Nanobody mutations against a Clostridiales DUF448 protein

Target, a DUF448 domain-containing protein from a Clostridiales bacterium: MRKIKNTRKCKGCFQSILKTKENIQENKYIQLVIDKNIKDDNRIVISEKLDIQGMGRTIYLCRKEECIKNAIKKRTIERYYNISLTEEEKEKLKTYAKK

Starting nanobody (VHH): DVQLVESGGGLVQPGGSLRLSCAYSGSISDDSLRDWYRQAPGKERELVAGIIIEADIEADSTNYADSVKGRFTISRDSAKNTVYLQMNSLKPEDTAVYYCNAWASVGGTMKDYWGQGTQVTVSS

Structure prediction before any mutation:
């Protein structure tokens, strides 16, 4: 039996993410996916509206600095997609931390 | 309170095999990283193999350092709360103290939990 997607978890802190109008309006999260057909650093597709569809499995991150730093440090994105992130891609992700 | 205990280390000849176990006590979140690290004398601790456990995904995601791919296998038995590292075709450069690690939530905060380490020595 396939699990229901409303149990999505942040890959920086593993807390549940609820896709509500309020949470989207408050810009609390990002959703991302790696487009393996793109060879440059534009391969990271990011949505602040949590509306990526049709690109396979995606991951979510809280926009807290700690969550983004932990996702990079623990390489959760890299492990999830079996890729290596460049320093430029890591810096791009850090720009999504709110503050 | 979470405690991790490694076992299964020892002395083995090149080409040999060992299976390390990491038993977890206490309550660990369903969403976690369960990893094996190693540290050789004078070197920094390095990730060897890991499992991403996700409650909403039926199969675990595993990953390996390039130096051990094809030789080492990480697995788990959730009923025994144990993670294993099967190490085949061992080489002298695999000599190190091996540490299990969990990055997991207790009370809503992700923390690293470390075992005490188990020595693996690959020598004639």
């Amino acid at each position: 039996m396939r699990k229901i997607k409303n149990t999505r978890k942040c890959k920086g802190c593993f807390q549940s993410i609820l896709k509500t109008k309020e949470n989207i309006q408050e810009n609390k999260y990002i959703q991302l996916v790696i487009d393996k057909n793109i060879k440059d650093d534009n391969r990271i597709v990011i949505s602040e509206k949590l509306d990526i569809q049709g690109m396979g499995r995606t991951i979510y991150l809280c926009r807290k600095e700690e969550c983004i730093k932990n996702a990079i440090k623990k390489r959760t994105i890299e492990r999830y997609y079996n890729i290596s992130l460049t320093e430029e891609e890591k810096e791009k992700l850090k720009t999504y931390a709110k503050k | 309170d979470v405690q991790l205990v490694e076992s299964g280390g020892g002395l083995v000849q090149p080409g040999g095999s060992l299976r390390l176990s990491c038993a977890y006590s206490g309550s660990i979140s369903d969403d976690s990283l369960r990893d094996w690290y190693r540290q050789a004398p004078g070197k920094e601790r390095e990730l060897v193999a890991g499992i991403i456990i996700e409650a909403d995904i039926e199969a675990d995601s595993t990953n390996y350092a390039d130096s051990v791919k094809g030789r080492f296998t990480i697995s788990r038995d959730s009923a025994k709360n144990t993670v294993y590292l099967q190490m085949n075709s061992l080489k002298p450069e695999d000599t190190a103290v091996y540490y299990c690690n969990a990055w997991a939530s207790v009370g809503g905060t992700m923390k690293d939990y470390w075992g005490q380490g188990t020595q693996v020595t690959v020598s004639s």

The target site combines loop residues (T7 to K9, K11 to Q15, R57, R75) with helical ones (N70, K74, T76, R79, Y80). It is rich in lysine and arginine, with aromatic rings at F14 and Y80. Numbering is sequential along each chain, not by an antibody scheme. All structures and binding effects here are model predictions, so experiments may disagree.

Each mutant carries one new mutation on the template, the best nanobody so far, and is compared with it.

I57S shortens a CDR2 residue that grazes target K3 and R57. Modeling suggests that the binder retains its affinity, and the template stays. Serine makes no lasting contact, so the isoleucine apparently contributes little.

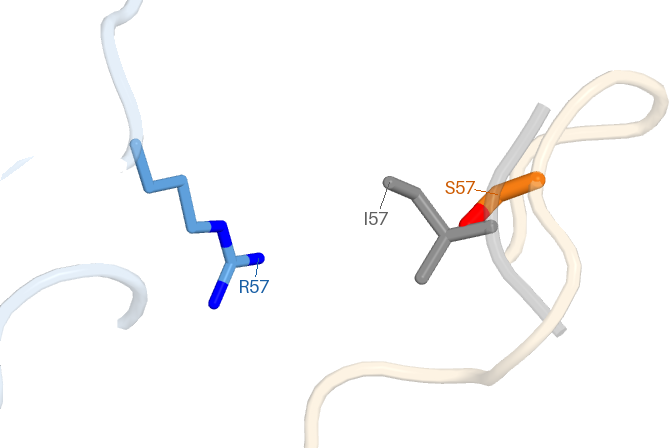
I57S beside target R57, with the old side chain gray, the new one orange and target residues blue. Dashes in these pictures mark polar contacts in a single prediction; the discussion ignores those that don't recur across predictions.

S105P replaces a CDR3 serine with no stable target contact. Introducing it is predicted to raise binding, and this mutant becomes the template. The proline rests against target F14, plausibly giving the aromatic ring a nonpolar partner while stiffening the loop.

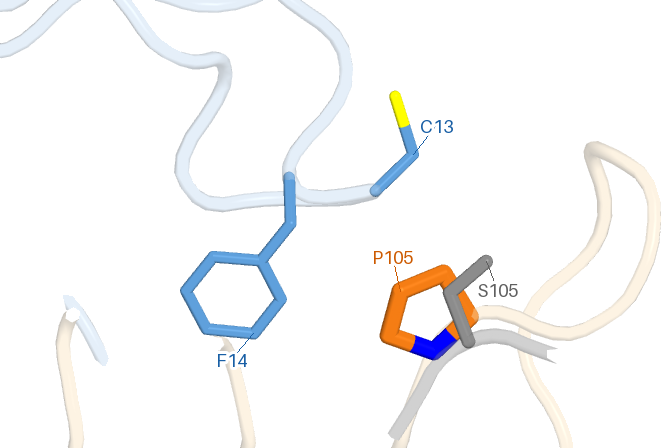
S105P with target C13 and F14.

A59R puts a long, positive side chain in CDR2, where alanine only brushes target R2. According to the prediction, the mutant binds no differently from the template, which is kept. The arginine finds no steady partner and probably sits too far out to matter.

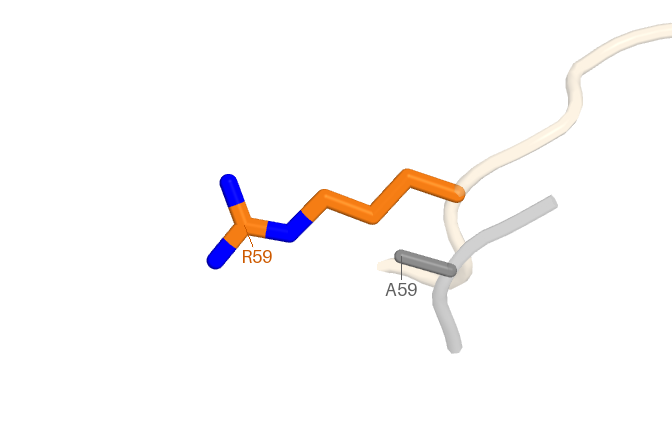
A59R, with no target residue near enough to draw.

L33V trims a CDR1 leucine lying against target K74 and T76. When it is introduced, the modeled complex is about as tight, and the template is unchanged. Valine meets target F14 instead, as does binder E54, while binder N101 hydrogen-bonds to target K74. These contacts may offset those lost.

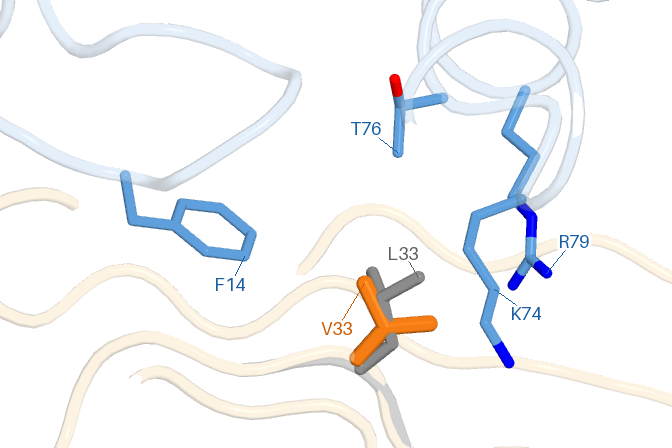
L33V among target F14, K74, T76 and R79.

M110Y swaps a CDR3 methionine touching target C13 and F14 for tyrosine. The prediction is that this leaves the binder holding far less tightly, so it is dropped. Tyrosine keeps those partners and binder I52 reaches target F14, but binder W103 loses target G12 and F14, and binder P105 also loses F14. The rigid ring seems to displace neighbors that flexible methionine accommodates.

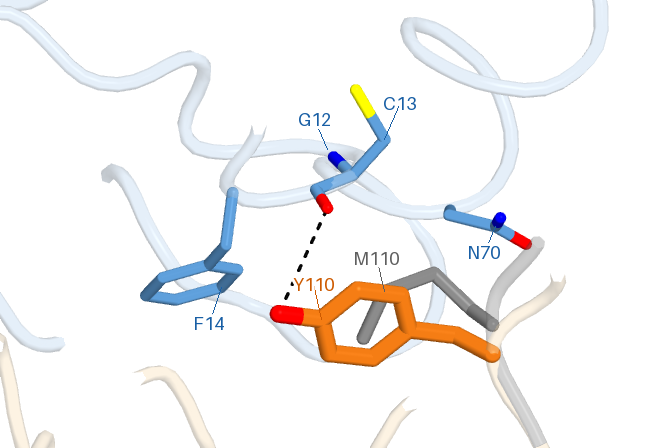
M110Y with target G12, C13, F14 and N70.

D56E lengthens a CDR2 aspartate that touches and hydrogen-bonds to target T7. Modeling suggests that affinity is retained, and the template stands. Glutamate only skims target K5, N6 and T7, so the hydrogen bond appears dispensable.

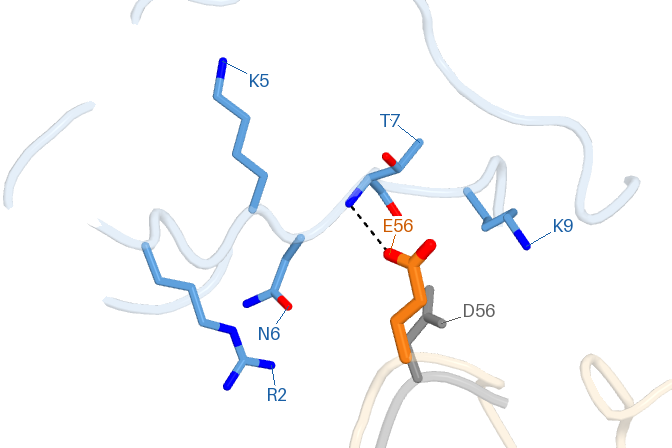
D56E near target R2, K5, N6, T7 and K9.

D31Q neutralizes a CDR1 aspartate that forms a salt bridge with target K9 and lies against both K9 and F14. Introducing it is expected to lower binding, and it is not kept. Glutamine touches both residues but cannot form the salt bridge, the likely cause. Packing also shifts: binder L33 gains target F14, binder I52 trades target R79 for K11 and F14, and binder W103 leaves target G12.

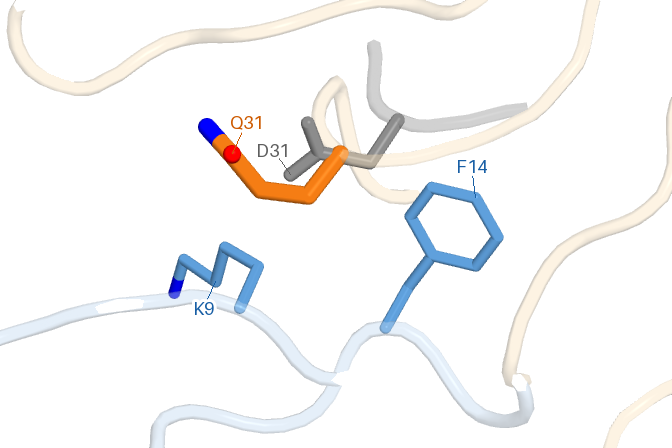
D31Q with target K9 and F14.

D35Y replaces the CDR1 aspartate paired by charge with target R79. According to the prediction, the mutant binds far worse than the template, and it is discarded. The model cannot place it reliably, so its contacts are unknown. Lost charge, added bulk or both could be responsible.

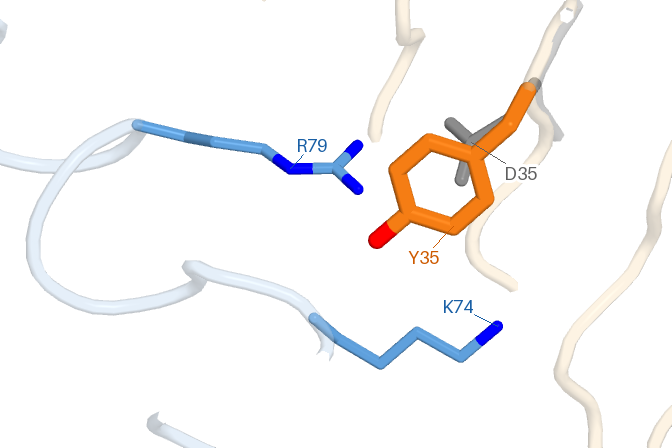
D35Y laid onto the earlier design's pose, with target K74 and R79.

I52M exchanges a branched CDR2 residue resting on target R79 for a longer, unbranched one. When it is introduced, the predicted complex is tighter, and the template now carries S105P+I52M. Methionine reaches target K11, T76 and Y80, while binder L33 picks up target R79. Its reach and flexibility probably let it fill the space between the target's loop and helix.

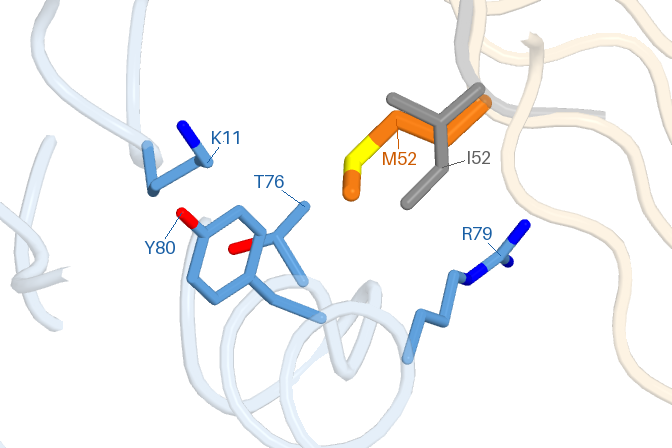
I52M among target K11, T76, R79 and Y80.

I57L alters the branching of the CDR2 isoleucine, which here just grazes target R57. The computed binding is about as tight as before, so the template stays. Leucine brushes target R57 and Y80, and binder M52 gains target F14. Another hydrocarbon side chain seems to offer little beside an arginine.

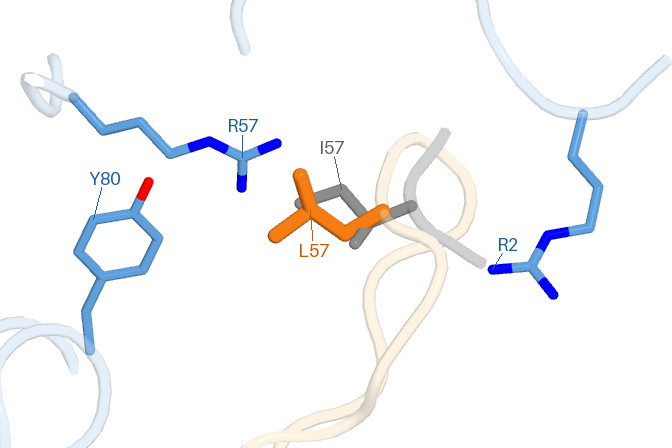
I57L with target R2, R57 and Y80.

I57E places an acid at the same position, where isoleucine lightly touches target R57. Modeling suggests that the binder gains affinity, and I57E joins the template. Glutamate forms salt bridges with target K11 and R57 and lies against Y80. Binder M52 adds contact with target F14, and binder E54 with target K11. Since serine and leucine are neutral here in both charge and effect, the negative charge is the likely source of the gain.

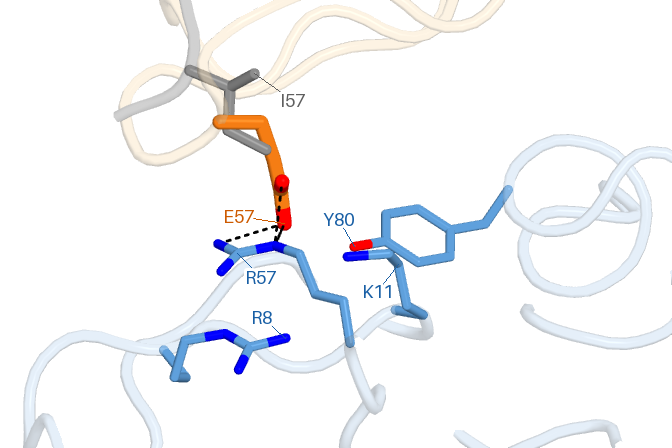
I57E with target R8, K11, R57 and Y80.

A104F enlarges a CDR3 alanine that has no regular target partner. Introducing it is predicted to leave binding intact, and it is not carried forward. Binder S61 now touches target R79, but the phenylalanine does not engage the target, which may explain why its extra surface brings nothing.

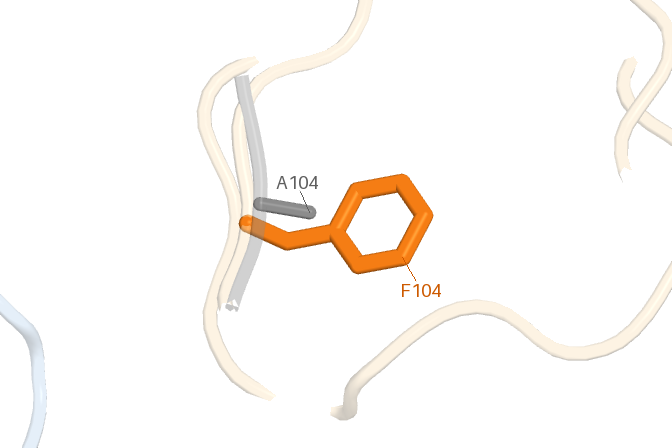
A104F, with no target residue within drawing range.

V106R adds a positive charge at a CDR3 valine that also lacks steady contact. According to the prediction, the mutant binds much like the template, which remains in place. The arginine stays clear of the target, presumably too distant for repulsion to count.

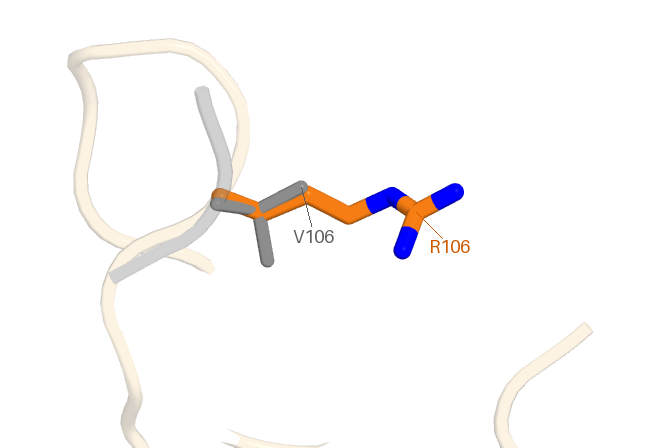
V106R, with no target residue close enough to show.

L33Y enlarges the CDR1 leucine, now nestled against target K74, T76 and R79. When it is introduced, the modeled complex is much weaker, and the mutation is dropped. Tyrosine hydrogen-bonds to the backbone of target K11 and touches F14 and R79, but binder M52 loses target F14, T76 and R79. With valine tolerated earlier, crowding is the likely problem, and the new hydrogen bond does not make up for it.

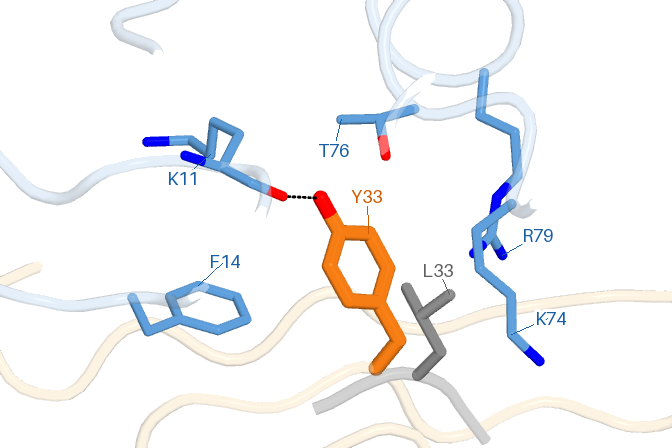
L33Y among target K11, F14, K74, T76 and R79.

E58P removes a CDR2 glutamate without a lasting target contact. The binder is expected to hold just about as tightly, and the template is kept. Proline leans on target R57, and binder D56 hydrogen-bonds to the backbone of target K9. The contacts do not explain why these additions yield no gain.

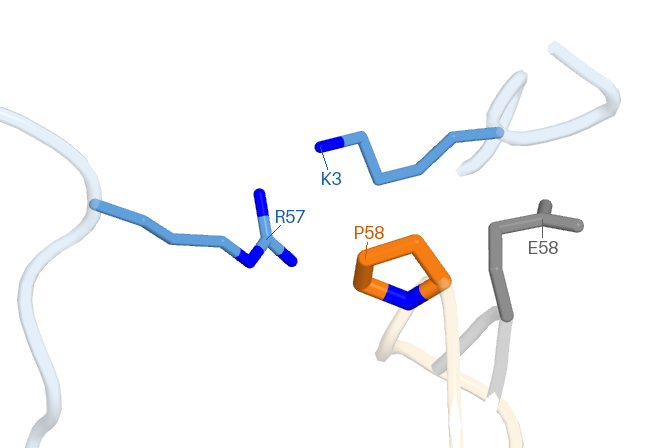
E58P with target K3 and R57.

D31G removes the CDR1 side chain that pairs with target K9 and rests on F14. Modeling suggests a large loss of affinity, so the template stands. Glycine only grazes target F14. Binder E57 loses its salt bridge to target R57 and its contact with Y80, and binder E54 packs less against target K11. New contacts of binder L33, L47 and E58, with target F14, R79 and R57 respectively, do not compensate. Glutamine loses the charge but glycine loses the packing too, which may explain the steeper drop.

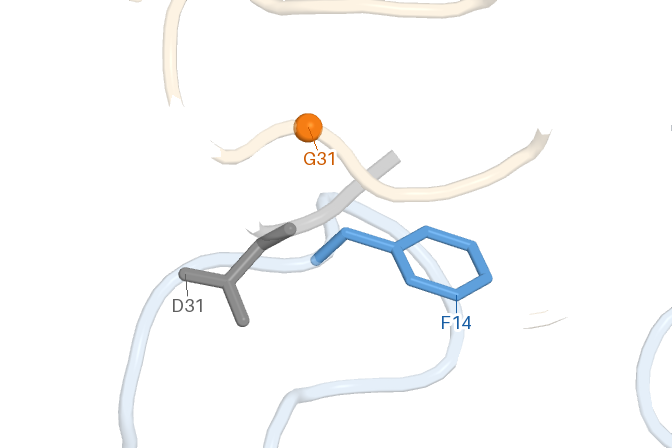
D31G with target F14, the old binder laid onto the new pose.

P105G takes away the CDR3 proline ring that touches target F14. Introducing it is predicted to leave binding essentially intact, and the template keeps proline. Glycine makes no steady contact, binder N63 loses a hydrogen bond to target R79, and binder D56 gains one to the backbone of target K9. Contact with F14 is therefore a doubtful explanation for the earlier S105P gain. Proline and glycine might both suit the loop's shape better than serine, though the templates differ.

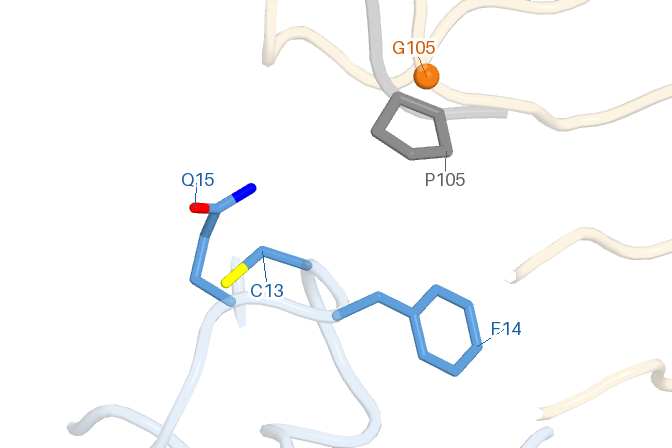
P105G with target C13, F14 and Q15.

The best design overall carries I52M+I57E+S105P. It is predicted to bind far better than the starting nanobody, and its interface is modeled with confidence.

Final nanobody: DVQLVESGGGLVQPGGSLRLSCAYSGSISDDSLRDWYRQAPGKERELVAGIMIEADEEADSTNYADSVKGRFTISRDSAKNTVYLQMNSLKPEDTAVYYCNAWAPVGGTMKDYWGQGTQVTVSS

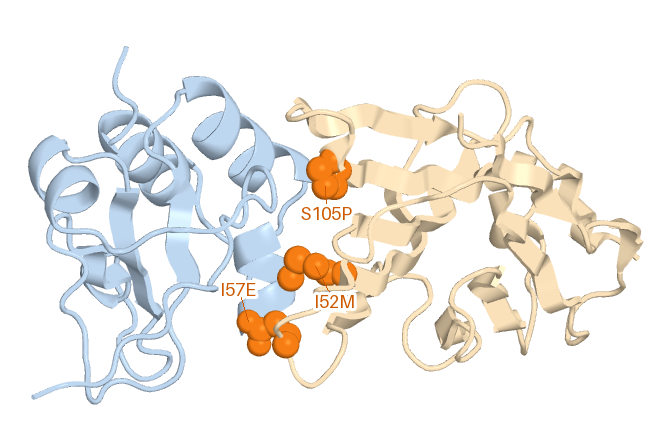
The final complex, with the target pale blue, the binder pale orange and side chains that differ from the start as orange spheres.

For this target, the predictions favor acids placed directly against its basic residues: binder D31 at target K9, D35 at R79, and E57 at K11 and R57. Binder E54 and D112 also pair with target K11 and K74, although neither is tested by mutation.

They also favor close nonpolar packing without crowding. Flexible methionine suits binder position 52, spanning target K11, F14, T76, R79 and Y80, and position 110, against target C13 and F14. Binder position 33 takes a modest aliphatic residue, leucine or valine, and 105 takes proline or glycine. Binder W103, also untested, covers target G12, F14, N70 and K74.

The changes to avoid, by these predictions, are tyrosine at binder positions 33, 35 and 110 and loss of the acid at 31. The substitutions tried at peripheral binder positions 56, 58, 59, 104 and 106 make little computed difference.